# Fitting an antibody to an acidic edge of a TOBE domain

How does an antibody grip a surface where acidic side chains, polar backbone and small greasy patches lie side by side? Burying the grease pays, but stripping water from the charges costs. That was the problem posed by this site on a TOBE domain-containing protein from Echinicola.

The target sequence: MNQVEGQISGIQSSDHMSLVFLDLGNGIEFQSILLDTQESAHYLQKGNRVNILFKETELVLSKEKEINISLENQILASITEIKKGEILTRIRLKTVIGDLVALISTTSSNNMSLKVKEPILAMVKFNEVILSPL

The starting antibody Fv: VH: QVQLKESGPGLVAPSQSLSITCTVSGLSLSFHALNWVRQPPGKGLEWLGMILYFGPTSYNSTLKSRLSISKDNSKSQIFLKMNSLQTIDDARYYCVRLDELDGTFRYWGQGTLVTVSA VL: QAVVTQESALTTSPGETVTLTCRSSTGAVTTGNYANWVQEKPDHLFTGLIGAASNRGPGVPARFSGSLIGDKAALTITGAQTEDEAIYFCALSFNSQWVFGGGTKLTVL

Backbone model:
Amino acid sequence: MNQVEGQISGIQSSDHMSLVFLDLGNGIEFQSILLDTQESAHYLQKGNRVNILFKETELVLSKEKEINISLENQILASITEIKKGEILTRIRLKTVIGDLVALISTTSSNNMSLKVKEPILAMVKFNEVILSPL
Amino acid sequence: QVQLKESGPGLVAPSQSLSITCTVSGLSLSFHALNWVRQPPGKGLEWLGMILYFGPTSYNSTLKSRLSISKDNSKSQIFLKMNSLQTIDDARYYCVRLDELDGTFRYWGQGTLVTVSA
Amino acid sequence: QAVVTQESALTTSPGETVTLTCRSSTGAVTTGNYANWVQEKPDHLFTGLIGAASNRGPGVPARFSGSLIGDKAALTITGAQTEDEAIYFCALSFNSQWVFGGGTKLTVL
């Protein structure tokens, strides 16, 4: 499980859900979609710090440093470690806001010819991002 | 490659508003945050605020009531508006981008000089 | 509001090691402050040297290194050169706001 800390920079709510904008630092921004509102979850207030969590299996990698795709949460990273298994490959990423881990199929890792120290774009869909009060 | 260029009015009368445009080339504002920084003559740097790529802004808390930052992604432009200018606002104004891999204040425009004439 | 404090001036000689420091009024500088170092040379030439406390920008000479030492951020120049004579600004992030220090004027004699 990847975990980083961020600050709520904005909230856009409708009847039963909120789109939460998150400032992770250094101008890095994520979004999360929640089935809560500021009324149903009091920690949802602009300026509050929260834990931001997402699974290693939900982190998508691309060699393209900018991509117009419906993966809202994008962060540029450098590969620091590649551990190949028979089925799954674990990739450690260094980012300006901390280390992340991606777990992808070994077939994908091989087909992408991933290398240590290579810049790579890491992405996660907004519905795979979980918020937790500090 | 990445270029930032500020365009501003030069002279502003006291109590009036300042509008500065930063024109960006070589990157998309849909994926990148931008910052505003100023330097008064002979003094240090002061961060004014930033705009994140989804639209949220953050401002220097001492100046927040006077500042507004906005952008137009299709024109590759970021705008700084500051109200109620006084001579203490004399400065060279810069748009600045942090490098997203290493976090440095790497990309600077040439800056635009603003003078508030009394 | 946080105040970021730097030495106002330091003097070194070519080949010497010099360390510039950056202190926060709110407490110890941590990785969450994303300490930044910016060099200013004449005619408003700004160069981002260090980000996130220790990350050197591309093209920045290896003699520049950033670290957290005790409760401060530090910029160390190992083997200073005459062209390193400049003003060095530290910036720290607090709650999505950047605060610059007053700058350190480094003289290389």

Every structure and every change in binding here came from computation, and none was measured. HC and LC mark the antibody's heavy and light chains, numbered sequentially along each; residues without a chain label belong to the target. Each mutant was made from the reference, the best design up to that point, and compared with it.

## 1. HC p.Ala33Leu and HC p.Glu100Leu

We began with two loops at once. HC Ala33 rested on Gly27, while HC Glu100 grazed Ile28, Leu76 and Val96. The mutant was predicted to bind much more weakly, and no reliable complex emerged. Leucine may have been too large against Gly27, but the two mutations could not be judged separately.

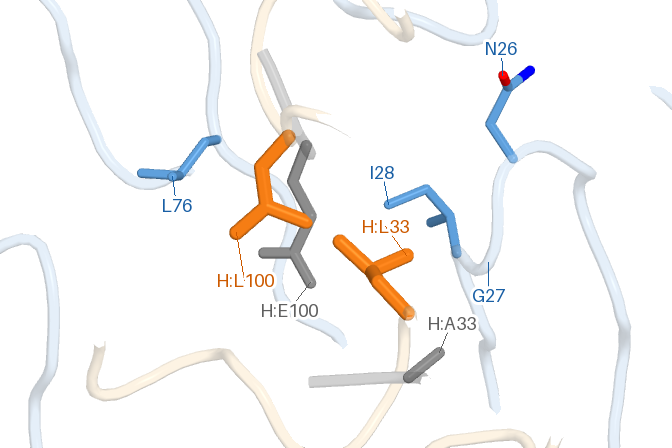
HC p.Ala33Leu and HC p.Glu100Leu near Asn26, Gly27, Ile28 and Leu76, with old side chains gray, new ones orange and target residues blue. Each close-up shows one of several predicted models, with close polar atoms joined by dashes; the text goes by what most predictions agree on, which may be fewer bonds.

## 2. HC p.Gly55Ile and HC p.Leu101Ile

HC Gly55 brushed Glu29, and HC Leu101 lay against Leu76 and Ala77. Predicted binding was far weaker, with no trustworthy placement of the antibody. Isoleucine branches close to the backbone, which could have strained either loop.

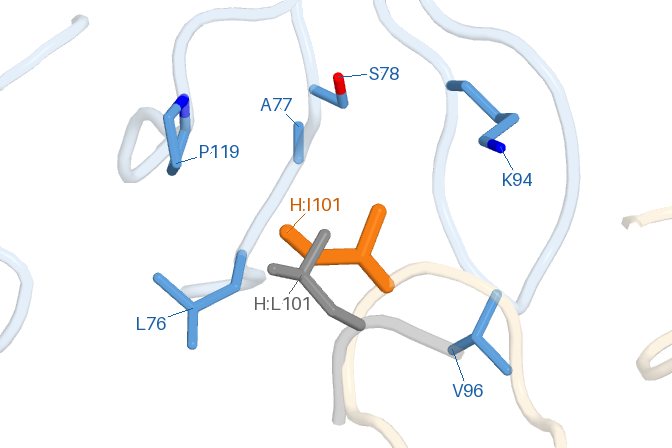
HC p.Leu101Ile beside Leu76, Ala77, Lys94 and Val96.

## 3. HC p.Leu52Lys

HC Leu52 sat against Gly27 and two acids, Asp23 and Glu29. With lysine there, the antibody was predicted to bind more weakly. The lysine did form salt bridges to both acids, but HC Tyr53 lost its packing on Glu29 and its hydrogen bond to that backbone, and HC Phe54 lost its packing there too. The long side chain probably gained its ion pairs by displacing its neighbors.

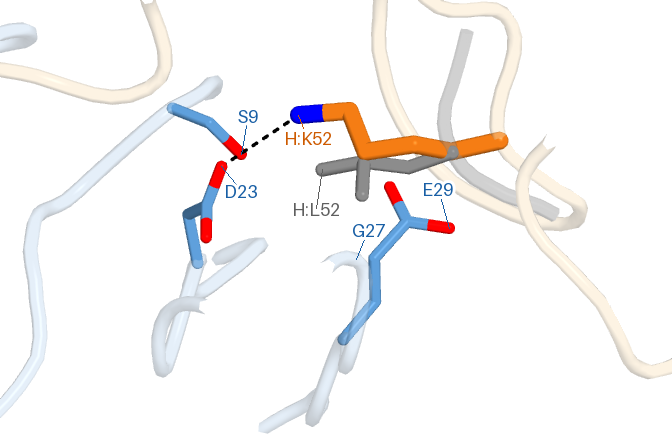
HC p.Leu52Lys with Ser9, Asp23, Gly27 and Glu29.

## 4. LC p.Trp98Glu

Over in the light chain, LC Trp98 only skimmed Asn26. Predicted binding was essentially unchanged. The glutamate found no lasting partner on the target, suggesting that the ring's light touch had contributed little.

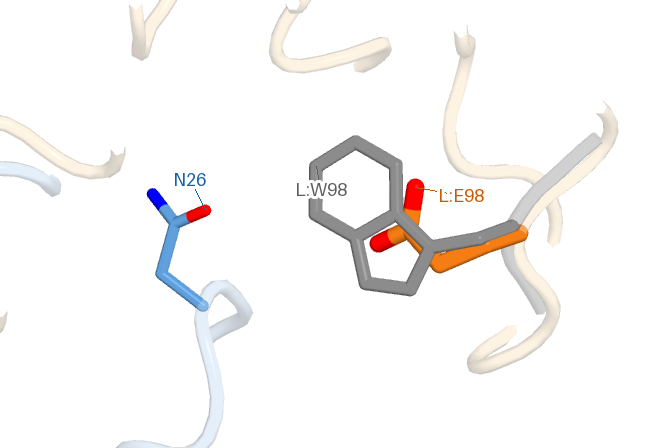
LC p.Trp98Glu near Asn26.

## 5. HC p.Pro56Ile

HC Pro56 covered Ser9, Phe21 and Glu29. The mutant was predicted to bind about as tightly as the reference. Isoleucine kept Ser9 and Phe21 but left Glu29, so another modest nonpolar side chain apparently served as well as proline.

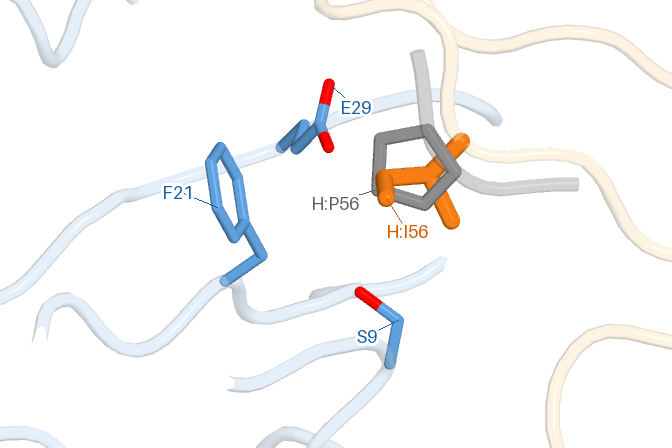
HC p.Pro56Ile with Ser9, Phe21 and Glu29.

## 6. HC p.Pro56Tyr and HC p.Leu101Pro

This pair replaced both the proline over Phe21 and the leucine on Leu76 and Ala77. Much weaker binding was predicted, and the complex could not be modelled with confidence. Tyrosine might have overfilled its space, or proline might have bent CDR-H3; the pair left that open.

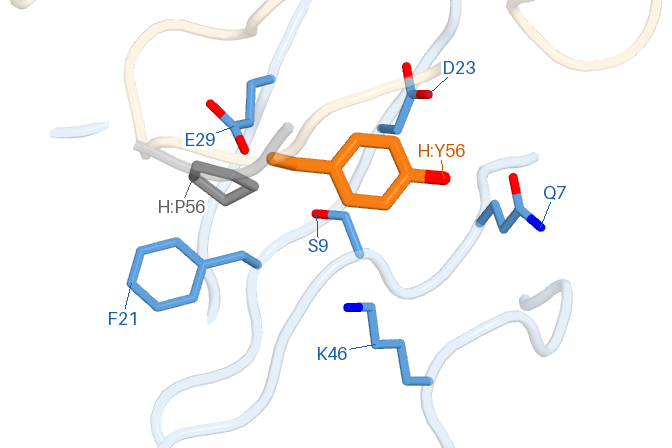
HC p.Pro56Tyr among Ser9, Phe21, Asp23 and Glu29.

## 7. LC p.Ser96Lys

LC Ser96 hydrogen-bonded to Gln7 and Asp23. Would a positive charge suit that spot? The mutant was predicted to bind far more weakly and had no dependable binding geometry. Despite the nearby acid, lysine was plausibly too long for the space that serine occupied.

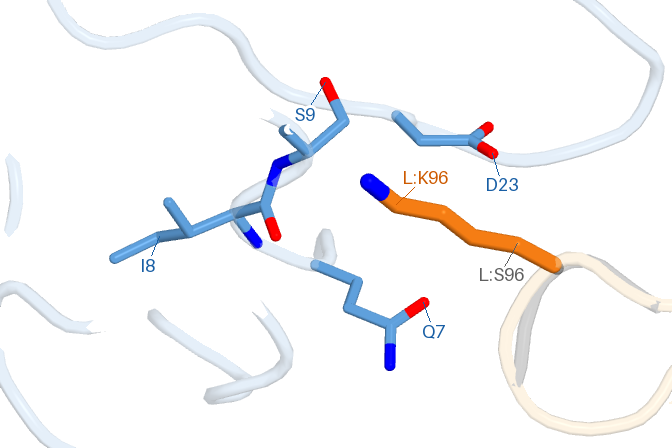
LC p.Ser96Lys, overlaid on the earlier design's pose, with Gln7, Ile8, Ser9 and Asp23.

## 8. HC p.Ser28Glu

HC Ser28 made glancing contact with Glu66. The mutation left predicted binding about where it was. Glutamate packed against Glu66, and any benefit may have been offset by repulsion between the acids. The starting design was still the reference.

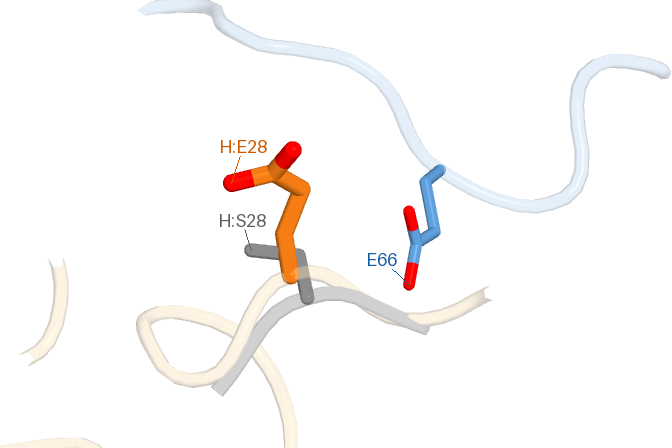
HC p.Ser28Glu beside Glu66.

## 9. HC p.Phe54Trp and LC p.Ser93Trp

HC Phe54 spanned Phe21, Glu29, Phe30, Gln31 and Glu72, and its backbone hydrogen-bonded to Glu29. LC Ser93 had no consistent target contact. This mutant was predicted to bind more tightly and became the reference.

HC Trp54 kept the backbone bond and all the packing except that on Phe30. LC Trp93 reached Asp23 and Gly25, while LC Ser96 lost its hydrogen bonds to Gln7 and Asp23. A flat ring can lie close over glycine, so the new light-chain contact offered a plausible explanation, though this pair alone could not assign the credit.

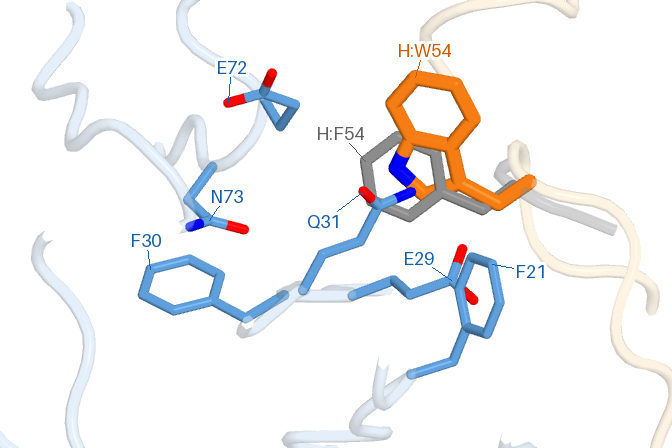
HC p.Phe54Trp with Phe21, Glu29, Phe30, Gln31 and Glu72.

## 10. HC p.Ser28Met and HC p.Leu101Phe

In this reference, the backbone of HC Ser28 hydrogen-bonded to Glu66, and HC Leu101 touched Leu76, Ala77 and Pro119. The pair was predicted to bind more weakly. Phenylalanine added Ser78 to those contacts, whereas methionine lost hold of the target. Either the missing bond or an awkward fit of the ring could have been responsible.

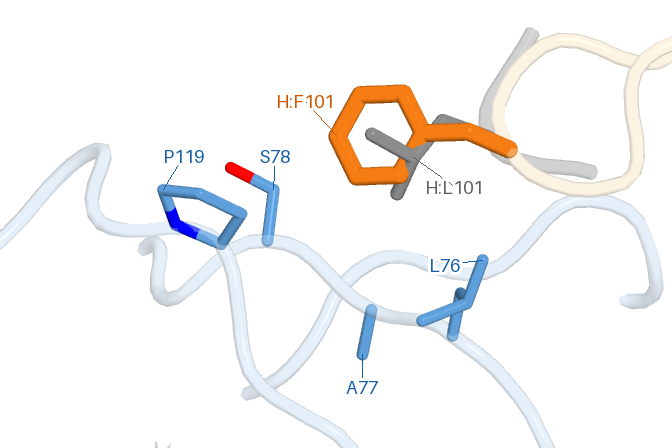
HC p.Leu101Phe against Leu76, Ala77, Ser78 and Pro119.

## 11. HC p.Gly103Gln

HC Gly103 lay just within reach of Asn26 and Val96. Glutamine made predicted binding much weaker, leaving no convincing complex. Glycine's slight contact probably concealed a real requirement: either there was little room for a side chain, or the loop needed a backbone shape that glycine adopts easily.

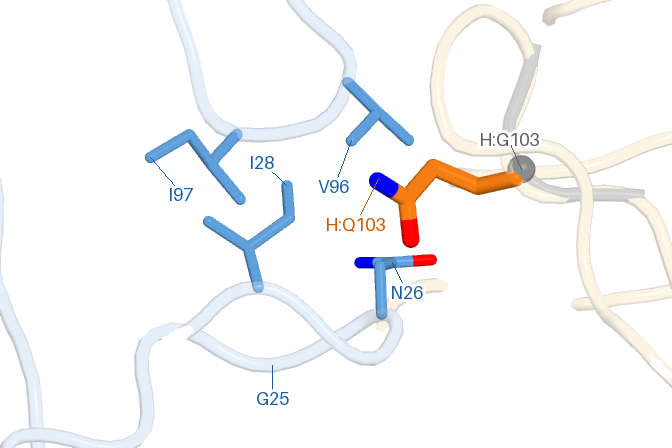
HC p.Gly103Gln, superimposed on the earlier design's pose, with Gly25, Asn26, Ile28 and Val96.

## 12. HC p.Tyr53Lys

HC Tyr53 packed against Glu29 and hydrogen-bonded to that residue's backbone. The lysine mutant was predicted to bind more tightly, and it was carried forward. HC Lys53 still packed on Glu29 and bonded to it through its own backbone. No salt bridge appeared, but a positive charge near Glu29 and Glu72 may have complemented this acidic surface.

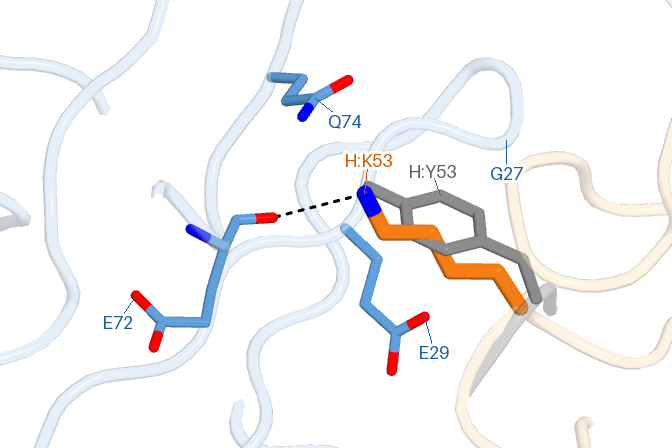
HC p.Tyr53Lys near Gly27, Glu29, Glu72 and Gln74.

## 13. HC p.Leu52Gly

Next door, HC Leu52 still lay on Asp23, Gly27 and Glu29. With that side chain removed, tighter binding was predicted, and this mutant took over as the reference. Glycine merely grazed Glu29, so direct contacts did not explain the gain. Taken with the lysine result here, it suggested that bulk crowded the loop or kept water from the acids.

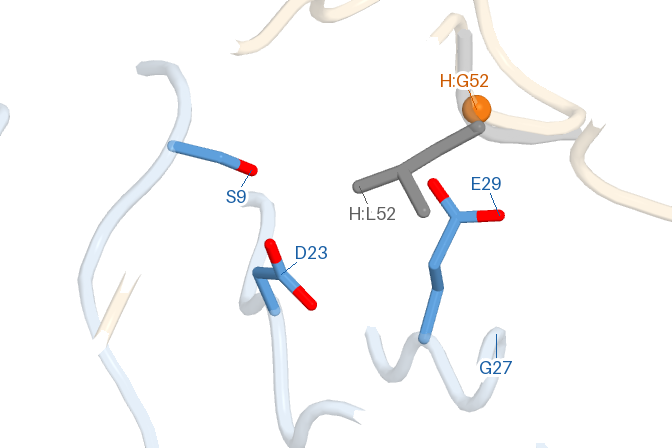
HC p.Leu52Gly with Ser9, Asp23, Gly27 and Glu29.

## 14. HC p.Trp54Phe

HC Trp54 by now covered Phe21, Glu29, Phe30, Gln31 and Glu72. Restoring phenylalanine made no appreciable difference to predicted binding, and the reference kept tryptophan. Both rings touched the same residues. That pointed toward LC Trp93 as the source of mutant 9's gain, although the surrounding loop had since changed.

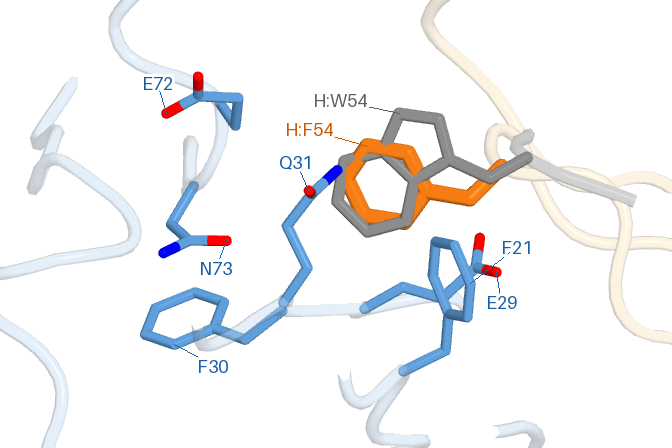
HC p.Trp54Phe with Phe21, Glu29, Phe30, Gln31 and Glu72.

## 15. HC p.Trp54Phe and LC p.Ala53Val

The same ring swap was paired with a mutation at LC Ala53, which had no regular contact with the target. The mutant was predicted to bind about as well as the reference. Phenylalanine preserved the ring's contacts, and valine, like alanine, stayed off the target, presumably leaving it little to affect.

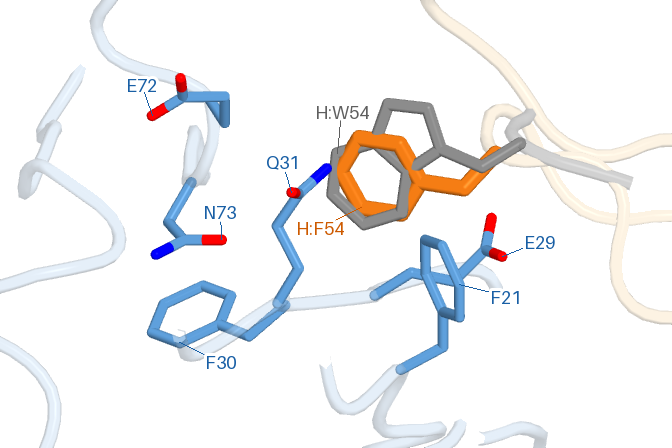
HC p.Trp54Phe in mutant 15, beside Phe21, Glu29, Gln31 and Glu72.

## 16. HC p.Trp54Phe and LC p.Tyr34Phe

Here the swap accompanied a mutation at LC Tyr34, which hydrogen-bonded to the Leu24 backbone and packed on Gly25, Asn26 and Ile97. Predicted binding again held level, so the reference stood.

Both phenylalanines kept their packing, but the Leu24 bond was gone. LC Asn95 also let go of Arg49, while LC Ser96 gained hydrogen bonds to Gln7 and HC Lys53 gained one to the Glu72 backbone. The hydroxyl seemed dispensable, perhaps because these shifts compensated.

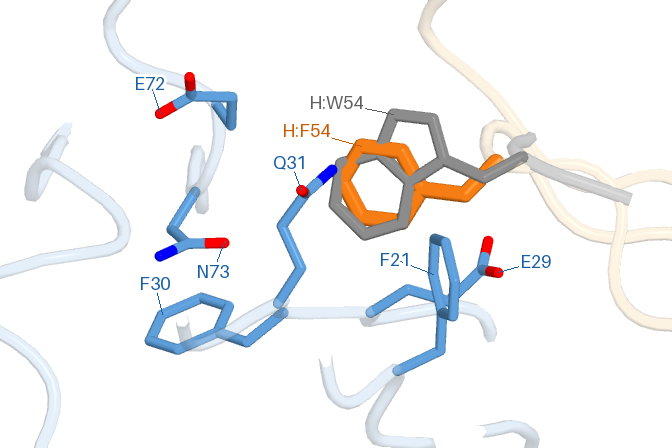
HC p.Trp54Phe in mutant 16, beside Phe21, Glu29, Gln31 and Glu72.

## What this target wanted

The best design was mutant 13, carrying HC p.Leu52Gly, HC p.Tyr53Lys, HC p.Phe54Trp and LC p.Ser93Trp. It was predicted to bind much more tightly than the starting antibody, with a confidently modelled interface.

Its sequence: VH: QVQLKESGPGLVAPSQSLSITCTVSGLSLSFHALNWVRQPPGKGLEWLGMIGKWGPTSYNSTLKSRLSISKDNSKSQIFLKMNSLQTIDDARYYCVRLDELDGTFRYWGQGTLVTVSA VL: QAVVTQESALTTSPGETVTLTCRSSTGAVTTGNYANWVQEKPDHLFTGLIGAASNRGPGVPARFSGSLIGDKAALTITGAQTEDEAIYFCALWFNSQWVFGGGTKLTVL

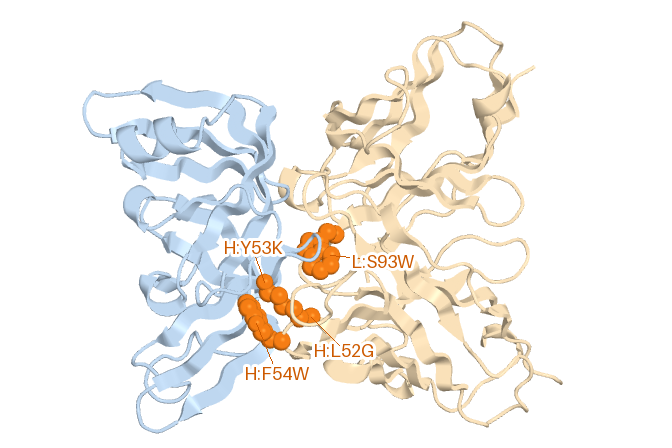
The whole final complex, with the target pale blue, the antibody pale orange and side chains that differ from the start as orange spheres.

Along the Glu29 strand, the predictions favored glycine at HC 52, lysine at HC 53, either tryptophan or phenylalanine at HC 54, and proline or isoleucine at HC 56. Around Asp23 to Asn26, they favored a ring at LC 34 and probably tryptophan at LC 93.

HC Leu101 on Leu76 and Ala77 looked worth keeping, though it was never mutated alone. HC His32 on Glu66 and LC Asn55 on Lys94 supplied hydrogen bonds that went untested.

The predictions argued against long side chains at HC 52, HC 103 and LC 96. Above all, a nearby acid was not reason enough for lysine: positive charge seemed to help only where it fitted without disturbing its neighbors.